# Reshaping a minibinder against a Hymenobacter STAS/SEC14 domain-containing protein

The starting design was a 76-residue minibinder, with a small sheet and two helices laid against a STAS/SEC14 domain-containing protein from Hymenobacter.

Target sequence: MIDNTIPDLSVQHDEALSLLRVEWASGEDIRTFRKSAEQLLELARRLEVRHMLLDMNSFPDISVYDQVWLGINWMPGLVKLPLERVVLAINRRRVHNQLAIDSLIAMSRPFIKFDIQYFLTATPGLHWLCDFSDRLPALLAEWRAVYGPELPDTSHLLSEPEALYLPGL

Starting binder: MRTLEFSELDENIILFGPNFVQKDGKYYVYEDGKFVEVSKEEFAKRLKEFLRKNPFKSAEDAFRYYRKFSKFKEKR

This is the structural model for those sequences.
């Protein structure tokens, strides 16, 4: 089911899978980011979400001020949710947000009781998150019908100097 | 047994990891130099076992692993 209660966010909930799928929907306009982040925690708490996907690919680079705010005010709420698995969908081109997210997770690691995994896009993340449930095709179609097709991940098409970084592979 | 050719590793694939690819509703795992079709159930089992044995400690750690896929593309 699509949840429209938080304007900055594209949100899908599935009760049977205890799933919340979230993507930033306000482009570069982050003026209400902190309010929306708080609303997301309350929504996830009320719905007793166990499986959460945070698609970070549409979110602007996180300011240092918002990163500090997330660490102090948001992460304590997140770690108290009855989460079992969390997916962070973020492609390798988003280096700034990767570093910000990694810092927040590292600072909170002693309190995190859920499994965290990283995927480049939401679709493979949802499959892992929900054990390849037969419900996923319908949920993916619902999301696509409301928010449009997922942007393809082209990061796997980029050339990398892999030999310079990991010789012998 | 069906395989996915390296020339078929285009923008229309869904990358679950460098060794784990979906294309056209079919699931492929990298084995012995090629991507071999497996069932959805076997794909899920192998992916979960891999991630259990190789938990990524950071996004950077995960992306070092994903760079391996670019090497497969270079074999075209």

All structures and binding effects described here were predicted, not measured. Residues numbered above 76 belong to the target, and the rest to the binder.

The binder's sheet and first helix gathered around target F132, with K40 and K48 forming salt bridges to D134 and D131. Its second helix ran past Q98, Y118 and L120. Each variant was built on the best design so far, the parent, and was discarded unless it improved on it.

## 1. F16L/A44E/R67K/K71F

F16 lay against P124, H127 and F132, and A44 also met F132. R67 and K71 had no steady partner. Computed binding went down sharply, and no reliable pose emerged. Losing an aromatic ring and adding a charge beside F132 could both have disturbed this nonpolar patch.

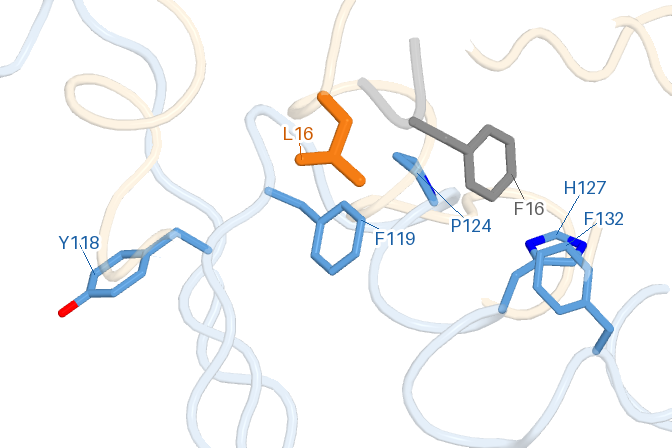
F16L overlaid on the parent's pose near Y118, F119, P124, H127 and F132, with the old side chain gray, the new one orange and target residues blue. Only one of the repeated predictions is pictured each time, with dashes for its possible hydrogen bonds; the description keeps to bonds found in a majority of the models.

## 2. D24N/Y66F

D24 sat in a loop without lasting target contact, while Y66 rested on L120 and hydrogen-bonded to the Y118 backbone. Computed binding went down, leaving the placement uncertain. Phenylalanine lacks tyrosine's hydroxyl, so the loss of that bond was a plausible cause.

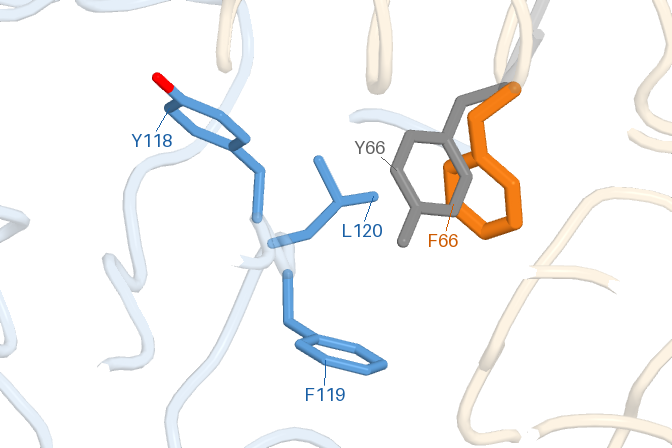
Y66F overlaid on the parent's pose beside Y118, F119 and L120.

## 3. A44I/F69H

A44 touched F132 from the first helix, and F69 touched H156 from the second. The pair lowered computed binding and gave no dependable pose. Branched isoleucine may have crowded F132, while histidine offered H156 a more polar partner.

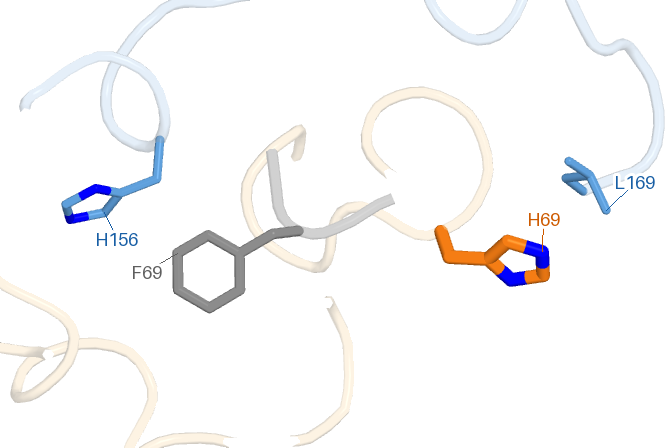
F69H overlaid on the parent's pose with H156 and L169.

## 4. I14L/Y27H/F63R

I14 covered T123 and P124, Y27 met F132, and F63 leaned on R92 and Q98. A large drop in computed binding followed, with no settled position for the binder. Arginine could have repelled R92, and the smaller histidine may have covered F132 less well.

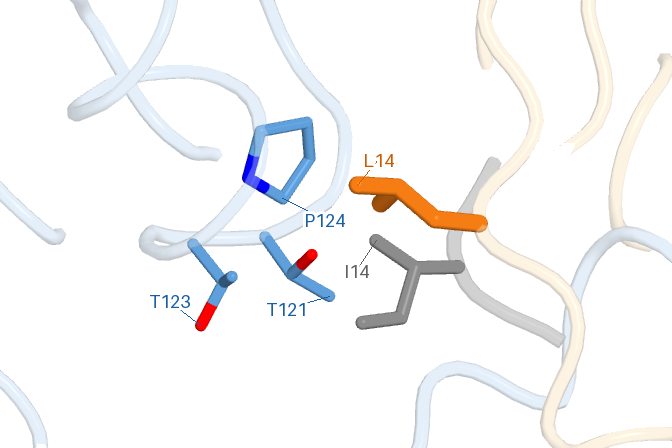
I14L overlaid on the parent's pose beside T121, T123 and P124.

## 5. Y27L/L51Y

Y27 reached F132 from the third strand, and L51 nestled against Q117 and W128. Computed binding fell, and the complex could not be placed confidently. Position 27 may have needed a broad ring, or tyrosine may have overfilled leucine's space.

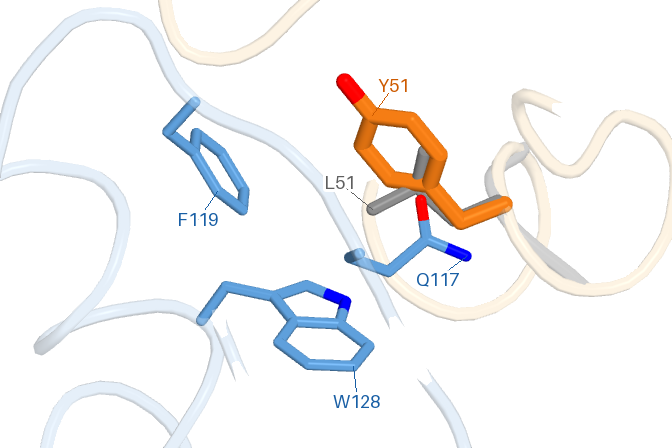
L51Y beside Q117, F119 and W128.

## 6. L15P/A44G/F63N

L15 only grazed L120, P124 and H156. A44 touched F132, and F63 lay against R92 and Q98. Computed binding went up substantially, making this variant the parent.

The binder shifted. P15 settled onto L120 and H156, G44 hardly met F132, and N63 hydrogen-bonded to R92 and Q98. The E60 backbone gained a bond to D102, while Y27 left F132 and the K40–D134 salt bridge opened. An amide probably suited the polar R92/Q98 pair better than a phenyl ring, but the three replacements shared the credit.

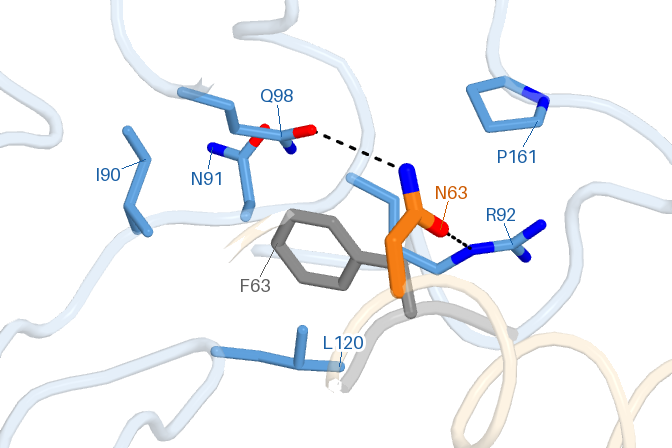
F63N among I90, N91, R92, Q98, L120 and P161.

## 7. D10Y/A59Y/Y66M/S70I

D10 made a backbone hydrogen bond with H156. A59 sat against Q98 and Y118, its backbone bonded to D102. Y66 lay on R92 and L120, and S70 bonded to the L158 backbone. Computed binding dropped steeply, without a trustworthy pose. Tyrosine may have been too large for alanine's niche, and isoleucine had no hydroxyl to replace serine's.

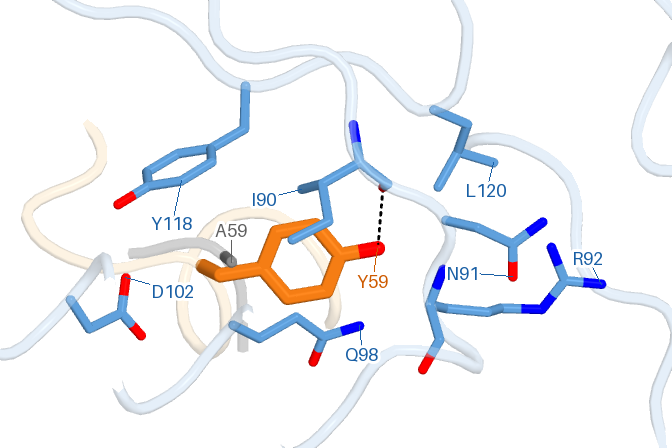
A59Y surrounded by R92, Q98, D102, Y118 and L120.

## 8. K57N/R67E

K57 brushed R109 and Y118, while R67 lay against R92 despite their like charges. Computed binding went far down.

In a shifted pose, N57 made a backbone hydrogen bond with R109, but E67 found no steady partner. The K40–D134 bridge returned and F56 paired with the Y118 backbone, while the E60–D102 and S70–L158 bonds disappeared. Reversing the charge thus produced no bridge to R92, and the second helix may have lost more support than it gained.

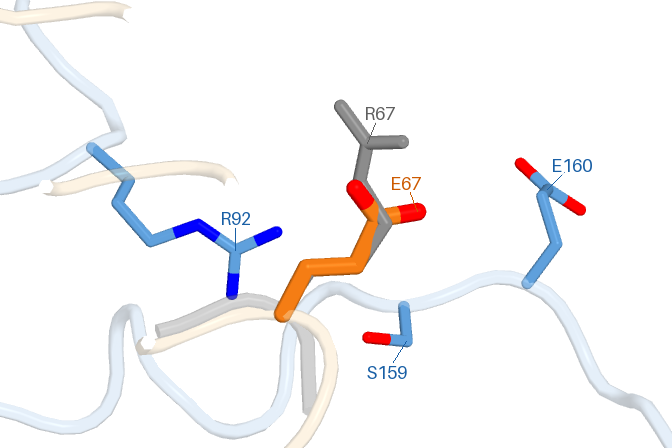
R67E near R92, S159 and E160.

## 9. L51V/E60Q/Y66E

L51 contacted Q117 and W128, and Y66 covered R92 and L120. E60 bonded to D102 through its backbone, bringing two acids close together. The variant showed a marked fall in computed binding and no clear pose. Any relief of repulsion at D102 was perhaps outweighed by poorer nonpolar packing at 51 and 66.

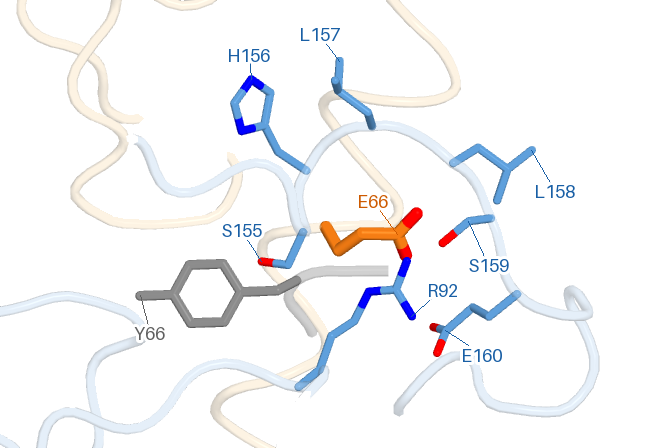
Y66E with R92 and the stretch from S155 to E160.

## 10. F56N/S58Y/S70L

In the loop between the helices, F56 rested on Y118 and S58 skimmed D102 and Y118. S70 held the L158 backbone. Computed binding declined heavily, and the binder's position was unresolved. Removing the ring against Y118 was a likely cost, as was losing the S70 hydroxyl.

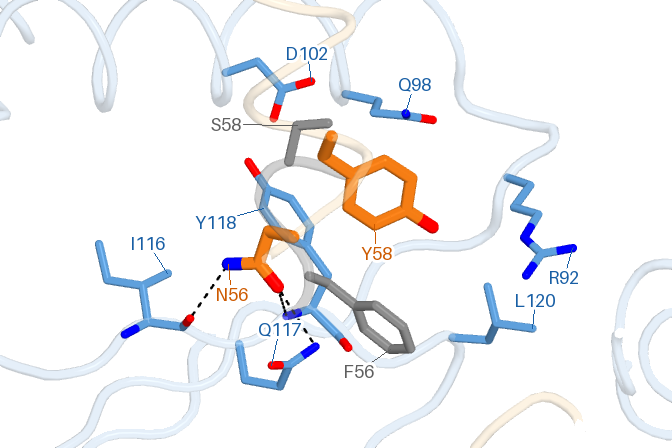
F56N and S58Y near R92, Q98, D102, Q117 and Y118.

## 11. D10M/I14V/P15T/N63E

D10 had its backbone bond with H156, I14 touched P124, and P15 met L120 and H156. N63 bonded to R92 and Q98. Computed binding went down a long way, with no convincing pose. Glutamate might have paired with R92, but it could not donate hydrogen bonds as asparagine did. The first strand's packing may also have suffered.

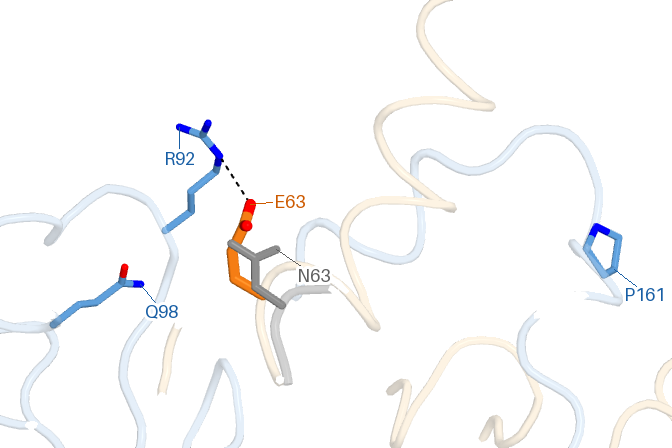
N63E beside R92, Q98 and P161.

## 12. P15V/A62V

P15 lay against L120 and H156, and A62 against Y118. These two replacements brought computed binding sharply down.

V15 kept only H156, while V62 reached both Y118 and L120. Y27 and K40 regained contacts around F132, but the N63–R92 and E60–D102 bonds were lost. Extra bulk at 62 may have nudged the second helix away from its polar partners, or the first strand may have needed proline's shape.

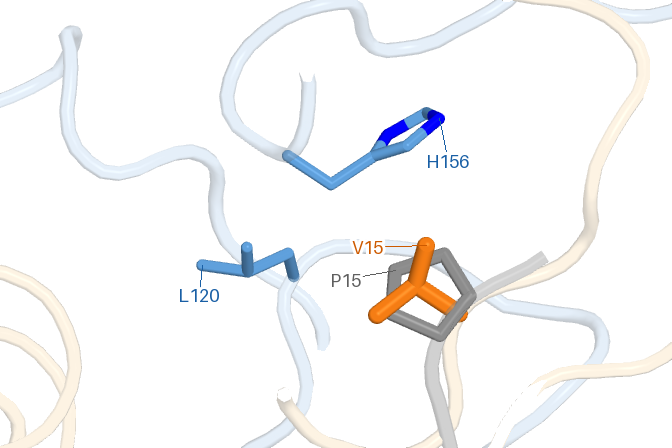
P15V beside L120 and H156.

## 13. D10L/P15A/L51V/A59L

D10 and P15 both met H156, with P15 also on L120. L51 touched Q117 and W128, and A59 fitted among Q98, D102 and Y118. The loss in computed binding was large, and no firm pose was found. As in earlier variants, enlarging 59, shortening 51 or removing the proline could each have spoiled the fit.

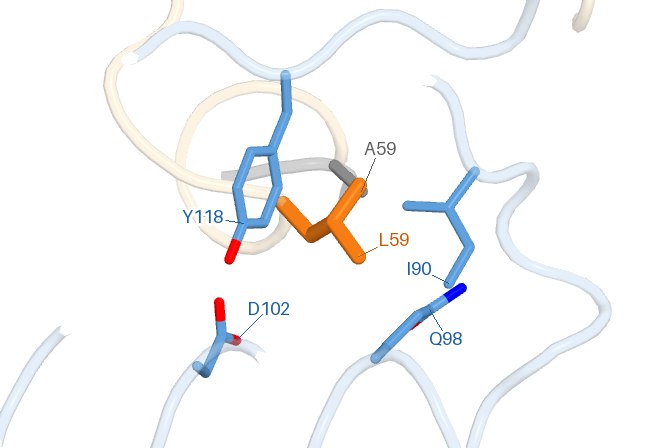
A59L among I90, Q98, D102 and Y118.

## 14. E11D/N12D/L47F/Y65E

E11 made glancing contact with T154, H156 and L157, and L47 lay on F132. N12 and Y65 had no stable partners. Computed binding rose, and this variant became the parent.

F47 spanned F119 and F132, whereas the new acids stayed largely clear of the target. As the binder shifted, Y27 hydrogen-bonded to H127 and K40 to the F132 backbone. D10 and I13 released H156, and E60 lost its bond to D102. Fuller aromatic packing was the likeliest benefit, although L47F was never tested alone.

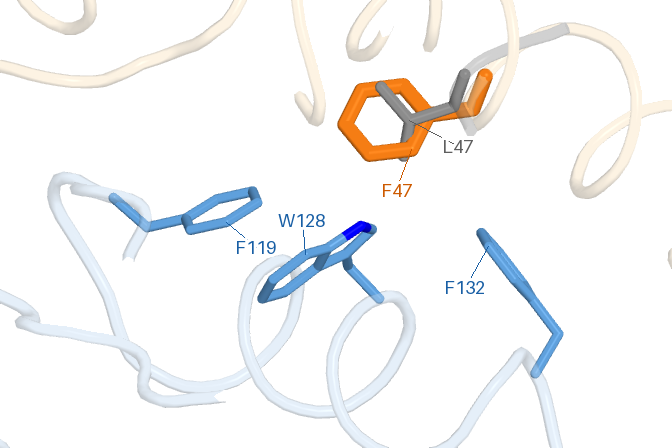
L47F with F119, W128 and F132.

## 15. A62Q/R67Q/K73V

A62 touched Y118, R67 lay beside the like-charged R92, and K73 rested on H156. Computed binding went down.

Q62 bonded to the Y118 backbone and contacted Y118, F119 and L120. Q67 moved to E162, V73 had no steady partner, and N63 no longer lay against R92. Enlarging 62 again coincided with a looser N63–R92 contact, suggesting that close seating mattered more than added reach.

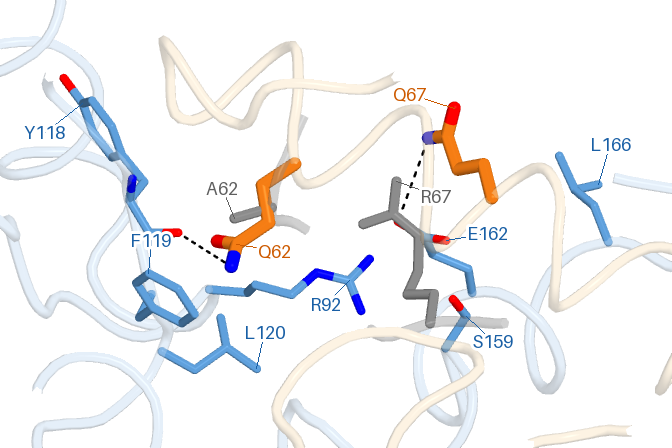
A62Q and R67Q near R92, Y118, F119, L120 and E162.

## 16. I14Y/F16Y/Y66I

I14 covered T123 and P124, F16 met P124, H127 and F132, and Y66 lay on L120. Computed binding fell steeply.

Both new tyrosines kept their predecessors' partners, and Y16 added a hydrogen bond to H127. I66 touched L120 and H156. These contacts did not explain the decline.

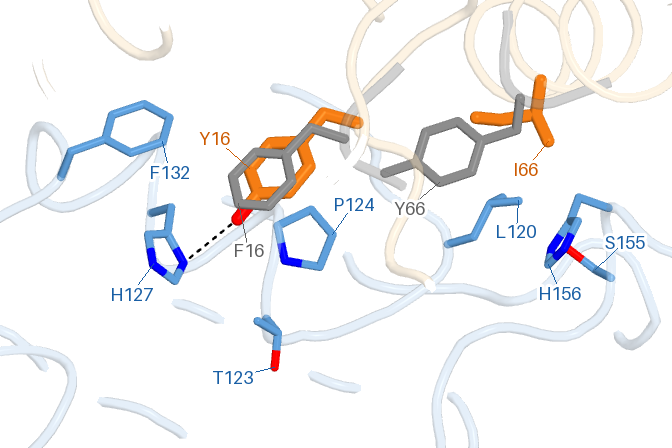
F16Y and Y66I with L120, P124, H127, F132 and H156.

## 17. I13V/Y27W

I13 had no persistent target contact, while Y27 lay against H127 and hydrogen-bonded to it. Computed binding went up, and both replacements were kept.

V13 remained clear of the target. W27 gave up the hydrogen bond but covered both H127 and F132. Meanwhile, F47 gained W128 and Y66 regained R92. The broad indole probably filled out the aromatic cluster, consistent with the poor showing of variants carrying the smaller histidine or leucine here.

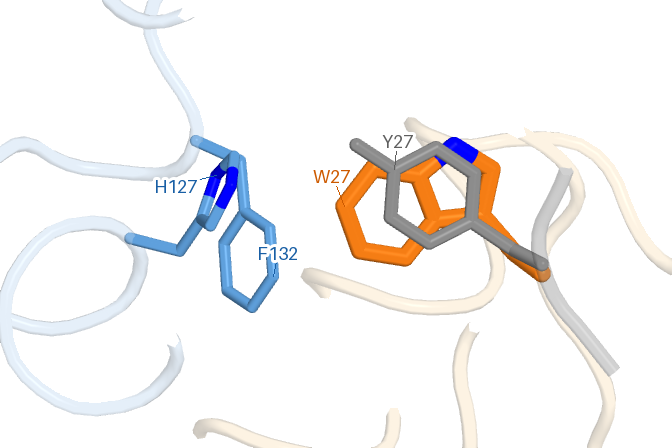
Y27W beside H127 and F132.

## The final design and what the target favors

Variant 17 was the best overall, carrying E11D/N12D/I13V/L15P/Y27W/A44G/L47F/F63N/Y65E. Its computed binding was far above that of the starting design, and its interface was predicted with confidence.

Final binder: MRTLEFSELDDDVIPFGPNFVQKDGKWYVYEDGKFVEVSKEEFGKRFKEFLRKNPFKSAEDANREYRKFSKFKEKR

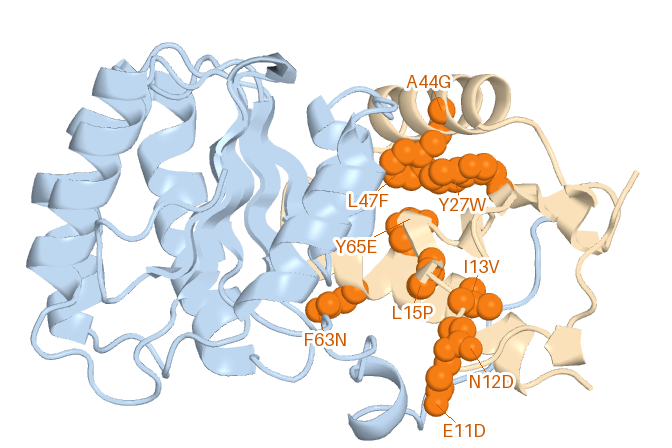
The final complex, with the target pale blue, the binder pale orange and side chains that differ from the start shown as orange spheres.

Because replacements always came in groups, preferences at single positions remain inferences. The predictions favor an aromatic cluster of binder F16, W27, F43 and F47 around target F132, extending to H127, F119 and W128. Beside it, they favor mid-sized aliphatic residues, I14 on T123/P124 and L51 on Q117/W128, with K40 and K48 pairing with D134 and D131. Proline at 15 and glycine at 44 belonged to the best combination.

Around target Y118, they favor the ring and backbone bonds of F56, small side chains at 59 and 62, a neutral amide at 63 facing R92 and Q98, and tyrosine at 66 over L120. They disfavor bulk at 44, 59 or 62, charge at 63, shrinking 27, and replacing P15, L51 or Y66.